The target was a YgjP-like metallopeptidase domain-containing protein from Eubacteriales.

Target sequence: MEGVHITRSRRKSIELSIDDNLQIAVKAPLWVTDRAIDHFIAQKADWISRQKAAKAAYLQAHPPLTEAEVEALRRRAKAELPPRVAYYSQILGVTPTGIKITSAKKRFGSCNGKNSICFSLYLMQYPQAAIDYVVVHELCHIRHHDHSPAFYRLVESVLPDYKERERLLRR

Starting nanobody (both chains numbered sequentially, without an antibody scheme): QVQLVESGGGLVQAEGSLRLSCLVSGDIFSALIMGWYRQAPGKQREFVARILGDDAPHYADSVRGRFTISKDNSKKTLYLQMGSLQPEDTAVYYCRLDWGQAYWGQGTQVTVSS

Here is the predicted structure of the unmutated complex.
């Protein structure tokens, strides 16, 4: 179906949304037929029209970053994050196995089981204090693979004001 | 704290020019994304232009070729040079800075008469 993107997964219901290209995105249960999805879309035509109009207005007022702007953030992340990691790694007495920069939008950092650390390039839009908190947070995962009180005591030992820094990452 | 103060608005005839300024107070002028938005009466606020660090700027299609965004780091000032102004450019113009969250100035009125 033109203008419709269907993703099937283990779910109980059909979900409709409008993406940044103003296309209909459908998440459906594995057993739901294309015909059933077409019928569901037809029943929601009025809702879809209103959602497309609202999304178009939002995108006009808040254009997403261009590819050139995303690349600029990536360059800054690649230049600026490794020195901060090195600085805090010495304080914490840990050594990450690697640093990677991603374009993840849902989280700013991660640490895998091999102590490789990833940072989202979108982190670079935040104040230095918030950036440093994410760096310390991920480095602390080398010692504590959870978010226990022991993990946060370690974070606090390096950044006594970590709660204020974390708030900078929220809206 | 961060404060954004716009200036340079006023009344100008069609095809005229204005330069808007936004003075940024505080230590945050190194904020990565800075830009201009505008709001005409009865309309939603809309994007005009932005600059990311010292990189190439991005413009709304309606102003590309007529407006130029720039900044002066020593004066902590963001500029919008507006040329070939038309009545539809009439709006309150707002300076915006993204530093984790959005910071807005109070706005400066631009009125373009025919």
């Amino acid at each position: 179906m033109e203008g419709v993107h269907i993703t099937r997964s283990r779910r109980k219901s059909i979900e409709l949304s409008i993406d940044d290209n103003l296309q209909i995105a459908v998440k459906a249960p594995l057993w739901v037929t294309d015909r059933a999805i077409d019928h569901f879309i037809a029943q929601k035509a009025d809702w879809i029209s209103r959602q497309k109009a609202a999304k178009a207005a939002y995108l006009q007022a808040h254009p997403p970053l261009t590819e050139a702007e995303v690349e600029a953030l990536r360059r800054r992340a690649k230049a600026e994050l490794p020195p901060r990691v090195a600085y805090y790694s010495q304080i914490l007495g840990v050594t990450p196995t690697g640093i990677k920069i991603t374009s993840a939008k849902k989280r700013f950092g991660s640490c895998n089981g091999k102590n490789s650390i990833c940072f989202s390039l979108y982190l670079m839009q935040y104040p230095q204090a918030a950036i440093d908190y994410v760096v310390v947070h991920e480095l602390c995962h080398i010692r504590h693979h959870d978010h226990s009180p022991a993990f946060y005591r370690l974070v606090e030992s390096v950044l006594p004001d970590y709660k204020e820094r974390e708030r900078l990452l929220r809206r | 704290q961060v404060q954004l103060v716009e200036s340079g608005g006023g009344l100008v005839q069609a095809e005229g020019s204005l330069r808007l300024s936004c003075l940024v107070s505080g230590d945050i002028f190194s904020a990565l994304i800075m830009g201009w938005y505008r709001q005409a009466p009865g309309k939603q606020r809309e994007f005009v232009a932005r600059i990311l660090g010292d990189d190439a700027p991005h413009y709304a299609d309606s102003v590309r070729g007529r407006f130029t965004i720039s900044k002066d780091n020593s004066k902590k000032t963001l500029y919008l040079q507006m040329g070939s102004l038309q009545p539809e450019d009439t709006a309150v113009y707002y300076c915006r800075l993204d530093w984790g969250q959005a910071y807005w100035g109070q706005g400066t009125q631009v009125t373009v008469s025919s």

Nothing here was measured; every structure and outcome is a prediction.

Trial 1 made I33L in the binder's CDR1, where I33 only grazed the target's L65 and Q125. Predicted binding was essentially unchanged, and the starting design remained the incumbent. L33 brushed the same residues and E69, while the binder's L32 lost contact with R76 and M124. Rearranging a nonpolar side chain with so little contact apparently offered no net gain.

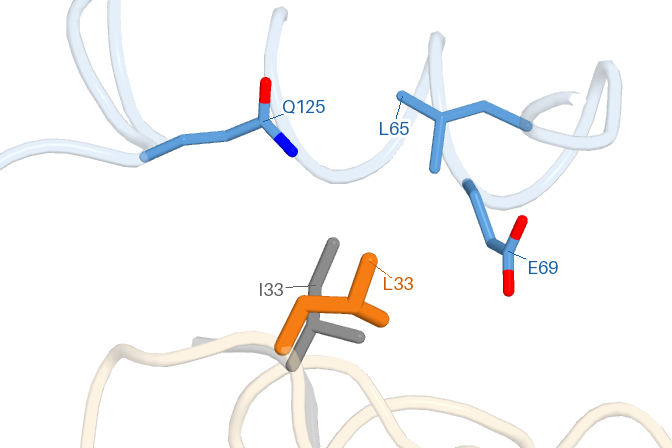
I33L beside target L65, E69 and Q125, with the old side chain gray, the new one orange and target residues blue. In every panel, a dashed line is a polar contact in that particular model; some don't hold up in repeat predictions, and the text doesn't count them.

Trial 2 tested L32V in CDR1, shortening a leucine that lay against the target's R76 and M124. The predicted effect was neutral, and the substitution was not kept. V32 had no consistent contact, suggesting that the leucine's packing had contributed little.

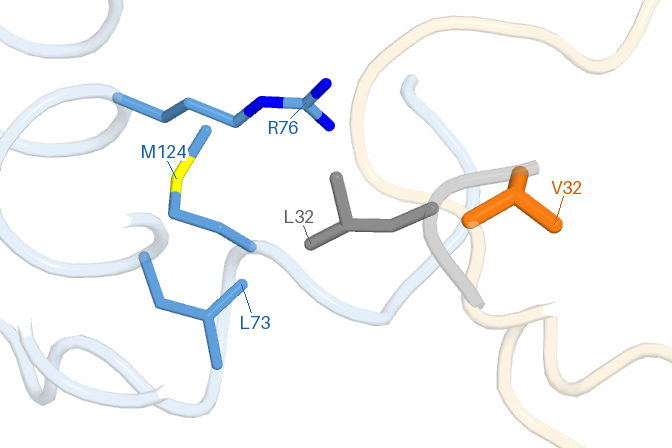
L32V with target L73, R76 and M124.

Trial 3 combined L32W with W99N and G100N in CDR3. Binder L32 had touched R76 and M124, W99 had rested on P127, and G100 had formed a backbone-to-backbone hydrogen bond with Q125. The variant ranked far worse and was dropped. It could not be placed reliably on the target. Losing both an aromatic ring and a flexible glycine may have undone the CDR3 contact, although the bulky W32 could also have been responsible.

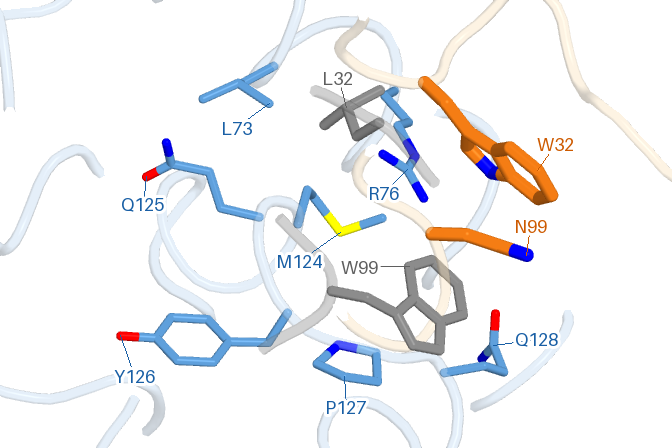
L32W and W99N near target R76, M124, Q125 and P127.

Trial 4 introduced R50Y, R96N and D98Q. In CDR2, R50 hydrogen-bonded to the backbone of target P63 and P64, lay against L65 and E69, and formed a salt bridge with E69. In CDR3, R96 and D98 only skimmed H62 and Q125, respectively. The predicted effect was strongly negative, so the incumbent stood. No dependable pose emerged. Tyrosine lacks arginine's charge and multiple hydrogen-bond donors, making R50Y the likeliest cause, though it was not isolated.

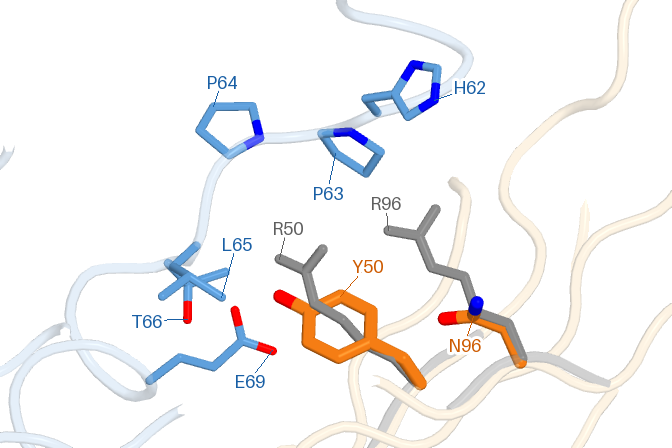
R50Y and R96N, overlaid on the earlier pose, near target H62, P63, P64 and E69.

Trial 5 brought together L32V, P57L and Q101R. Binder L32 touched R76 and M124, P57 in CDR2 had no regular contact, and Q101 in CDR3 just reached R171. This was a better predicted binder and became the incumbent. R101 lay against R171 despite their shared positive charge, and the binder's A56 gained contact with E69, while V32 and L57 made no lasting contacts. Since L32V alone had been neutral, the benefit probably involved the longer R101 or a CDR2 loop relaxed by losing proline.

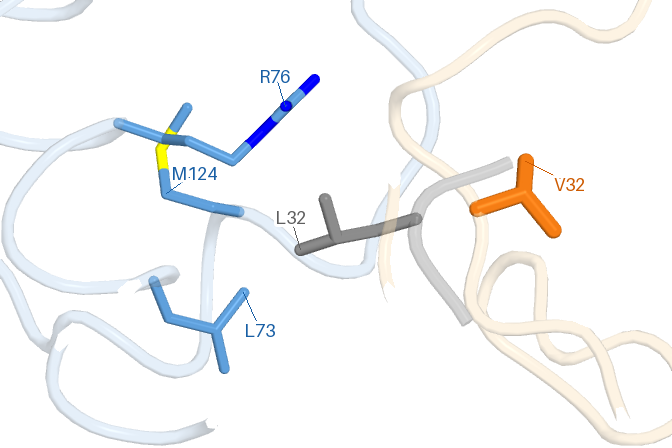
L32V with target L73, R76 and M124 nearby.

Trial 6 paired D55W with W99V. D55 in CDR2 had marginal contact with target A72, R75 and R76, and W99 rested on P127. The pair was expected to reduce affinity and was discarded. W55 settled against A72 and R76, and V99 still reached P127. However, the binder's G100 lost its hydrogen bond to Q125, R50 lost its packing against E69, and R96 approached the like-charged R171. These disturbances probably outweighed the added packing.

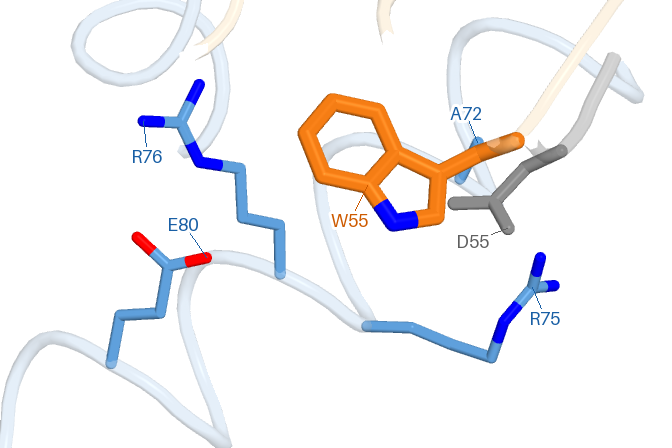
D55W with target A72, R75, R76 and E80.

Trial 7 made I33T and R50P, replacing the light contact with L65 and Q125 and the arginine network spanning P63 to E69. The variant was a much poorer predicted binder and was set aside. Its binding position was unresolved. Proline can supply neither the hydrogen bonds nor the salt bridge and may distort the binder's strand, though I33T could have contributed.

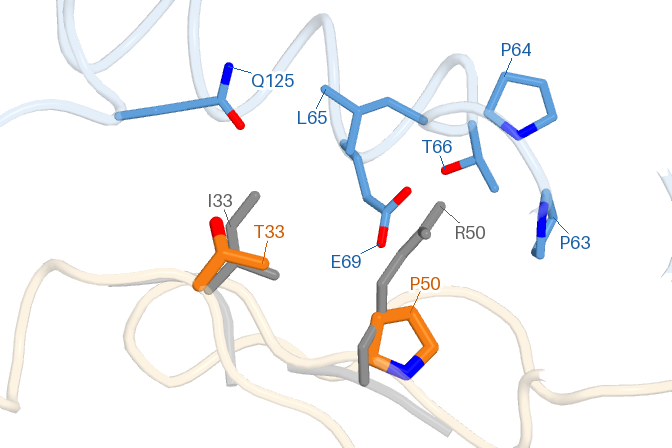
R50P and I33T, overlaid on the earlier pose, near target P63, P64, E69 and Q125.

Trial 8 combined I33L with A56V. Binder I33 grazed L65 and Q125, and A56 in CDR2 touched E69. These substitutions were expected to enhance affinity, and both entered the incumbent. V56 covered A68 as well as E69, L33 remained peripheral, and the backbone of binder A31 gained a hydrogen bond to R76. Valine plausibly fitted the helix surface more fully than alanine. I33L had been neutral in the starting design, which points toward A56V without proving it.

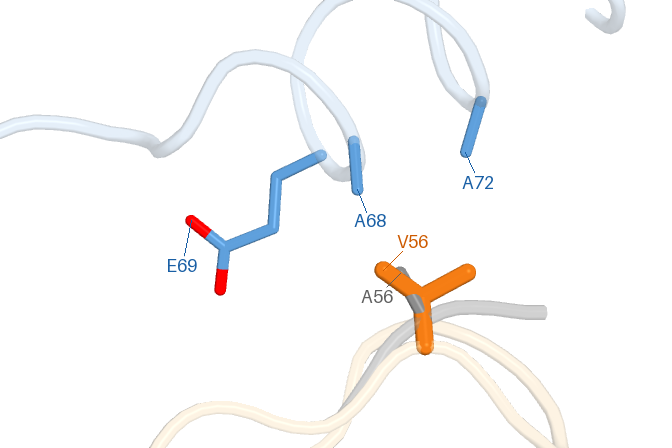
A56V with target A68, E69 and A72.

Trial 9 tested R50A, D98V and W99F. Binder R50 held the P63 and P64 backbone and E69, D98 skimmed Q125, and W99 lay on Y126 and P127. The design ranked far worse and was not retained. It adopted a different pose, with V98 against Q125 and F99 against Y126, P127, L168 and R171, while A50 merely touched E69. Wider nonpolar contact in CDR3 apparently could not make up for the arginine's polar bonds.

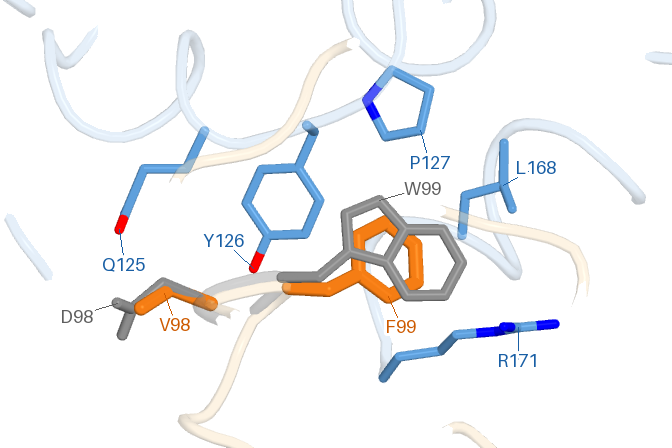
W99F and D98V, with the old binder overlaid on the new pose, near target Q125, Y126, P127, L168 and R171.

Trial 10 introduced H58Y and G100A. H58 in CDR2 sat against target T66, and G100 was hydrogen-bonded to Q125. The predicted effect was negative, leaving the incumbent in place. Y58 touched P63 as well as T66, but A100 lost the bond and only brushed Y126, L168, R170 and R171. Binder A31 lost its bond to R76, and R50 its packing against L65 and E69. Even a methyl group may be too much at position 100, although the larger Y58 could also have displaced the binder.

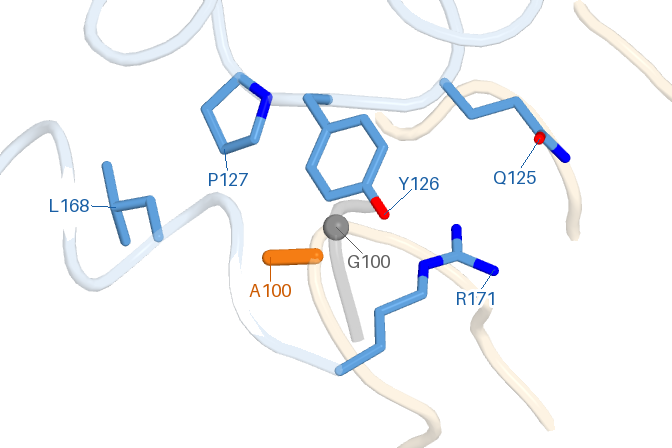
G100A with target Q125, Y126, P127, L168 and R171.

Trial 11 made R50L alone, at the arginine linking the target's P63 and P64 backbone to E69. The substitution was expected to reduce affinity sharply and was rejected. No reliable complex was obtained. This isolated the importance of position 50: leucine offers nonpolar bulk, but the site appears to need a long, positively charged hydrogen-bond donor.

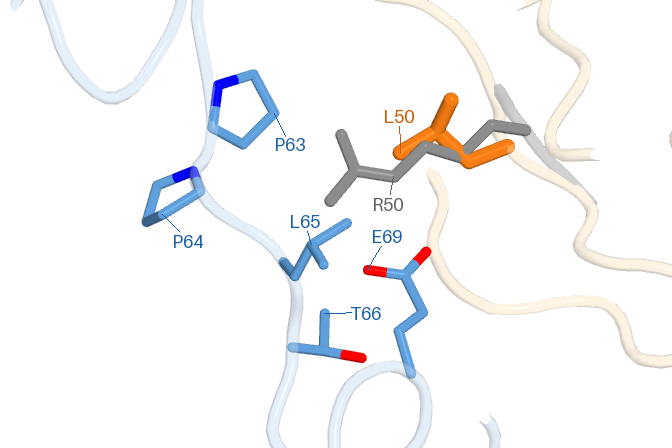
R50L, overlaid on the earlier pose, near target P63, P64, L65 and E69.

Trial 12 tested H58F, changing the ring that rested on target T66. The result was a far poorer predicted binder, and histidine stayed. The pose shifted, taking F58 to A68, E69 and A72 and bringing binder W99 against L168. Framework residue F47 lost its backbone hydrogen bond with A61 and its contact with P63, and A31 lost its bond to R76. Histidine's smaller, polar ring probably suits the spot beside T66 better, consistent with the tyrosine variant.

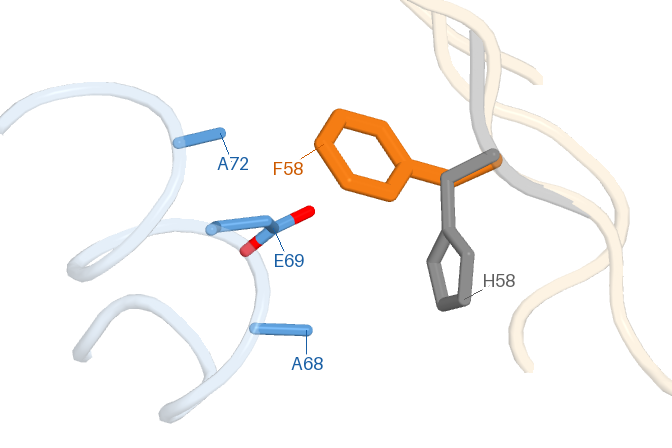
H58F, with the old binder overlaid on the new pose, near target A68, E69 and A72.

Trial 13 paired R50P with V56I. Binder R50 engaged P63, P64, L65 and E69, and V56 covered A68 and E69. The variant ranked far worse and was dropped. It could not be positioned with confidence. Losing the arginine was probably enough to explain this, so little could be learned about isoleucine at 56.

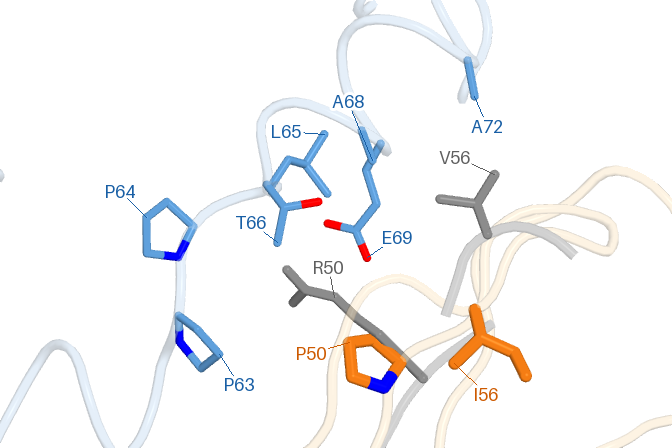
R50P and V56I, overlaid on the earlier pose, near target P63, P64, A68 and E69.

Trial 14 made A31S and G100E at two binder residues that hydrogen-bonded through their backbones, A31 to R76 and G100 to Q125. The predicted effect was strongly negative, and neither was kept. S31 preserved its bond, whereas E100 lost the link to Q125 and lay against P127 and L168. G100E was the likelier cause, since it put a charge beside nonpolar residues and a side chain where the backbone had approached closely.

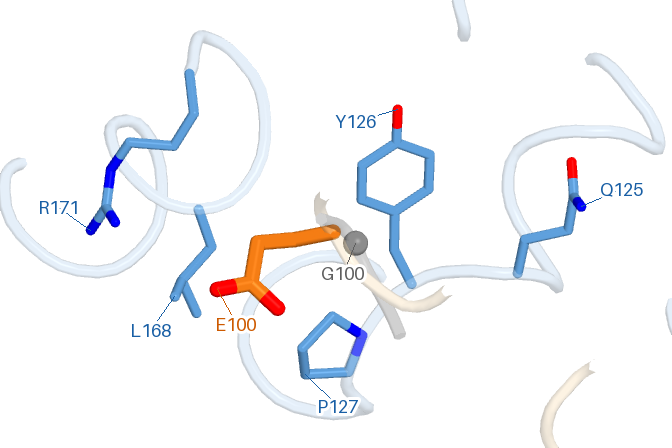
G100E with target Q125, Y126, P127, L168 and R171.

Trial 15 tested I28A in CDR1, where the isoleucine had no persistent target contact. The variant ranked better and became the incumbent. A28 made no contact either, but binder V32 now lay against R76 while A31 lost its hydrogen bond there. The smaller residue may have let CDR1 settle differently, though the contacts did not clearly explain the gain.

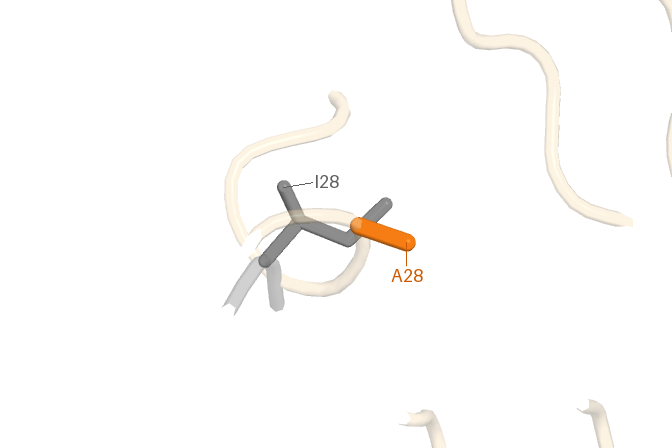
I28A, with no target residue close enough to be drawn.

Trial 16 combined R50K and G100P, altering the binder's links to P63, P64 and E69 and to Q125. This was a much poorer predicted binder and was discarded. No trustworthy pose was found. Lysine keeps the charge but lacks arginine's broad array of donors, while proline constrains the backbone and removes its amide hydrogen. Either substitution could have been responsible.

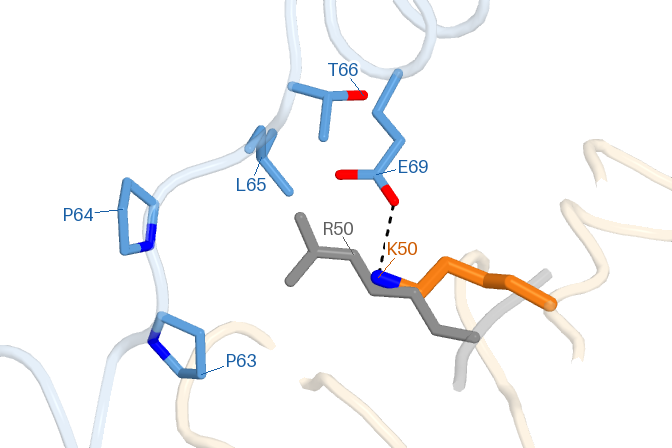
R50K with target P63, P64, L65, T66 and E69.

Trial 17 introduced L33E, L52M and R101G. Binder L33 grazed L65, E69 and Q125, L52 in CDR2 lay on E69 and L73, and R101 rested against R171. The set was expected to reduce affinity and was not adopted. M52 extended its contacts to L65 and A72, binder S30 gained a backbone hydrogen bond to R76, and V32 reached L73. However, G101 scarcely met R171, and E33 brushed only L65 and Q125. The lost R101 packing, or a new negative charge near the target's E69, may have outweighed the additions.

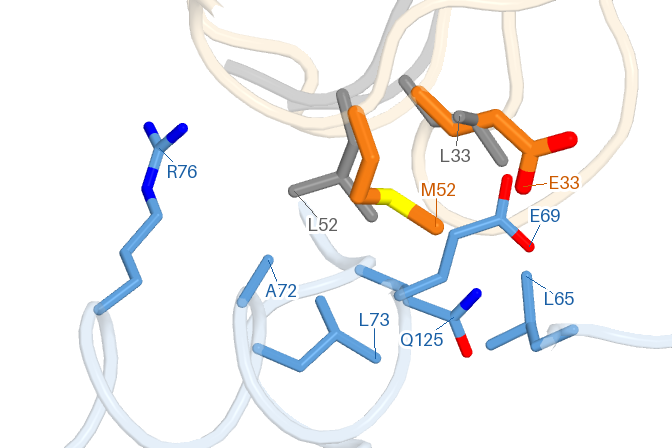
L52M and L33E near target L65, E69, A72, L73 and Q125.

The best design was the incumbent from trial 15, carrying I28A, L32V, I33L, A56V, P57L and Q101R. It ranked far better than the start and had a confidently predicted interface.

Final sequence: QVQLVESGGGLVQAEGSLRLSCLVSGDAFSAVLMGWYRQAPGKQREFVARILGDDVLHYADSVRGRFTISKDNSKKTLYLQMGSLQPEDTAVYYCRLDWGRAYWGQGTQVTVSS

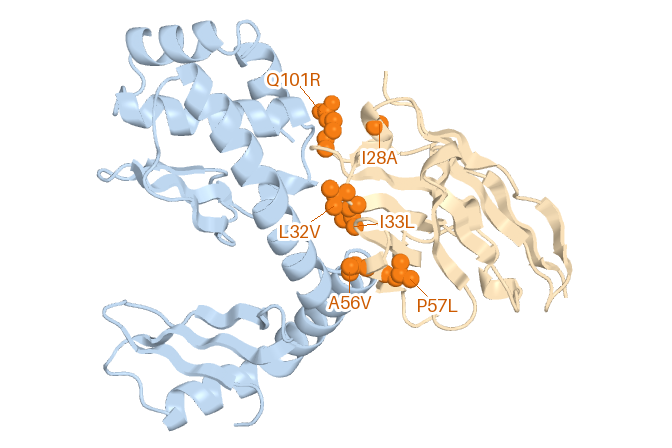
The final complex, with the target pale blue, the binder pale orange and side chains that differ from the start as orange spheres.

Above all, the predictions favored arginine at binder position 50, bonding to the backbone of target P63 and P64 and pairing with E69. Around it, they favored F47 against A61 and P63, the polar H58 beside T66, and moderately sized nonpolar residues on the target helix: L52 against E69 and L73, and V56 against A68 and E69. In CDR3, the preferred arrangement had W99 on P127, glycine at 100 for the backbone bond to Q125, and a long R101 against R171, though these were tested only in combinations. CDR1 tolerated smaller residues, with alanine favored at 28 and V32 meeting R76.

The predictions argued against replacing R50, putting a larger aromatic ring at 58, or adding a side chain at 100. Extra packing did not pay in variants that also lost these hydrogen bonds or shifted the pose.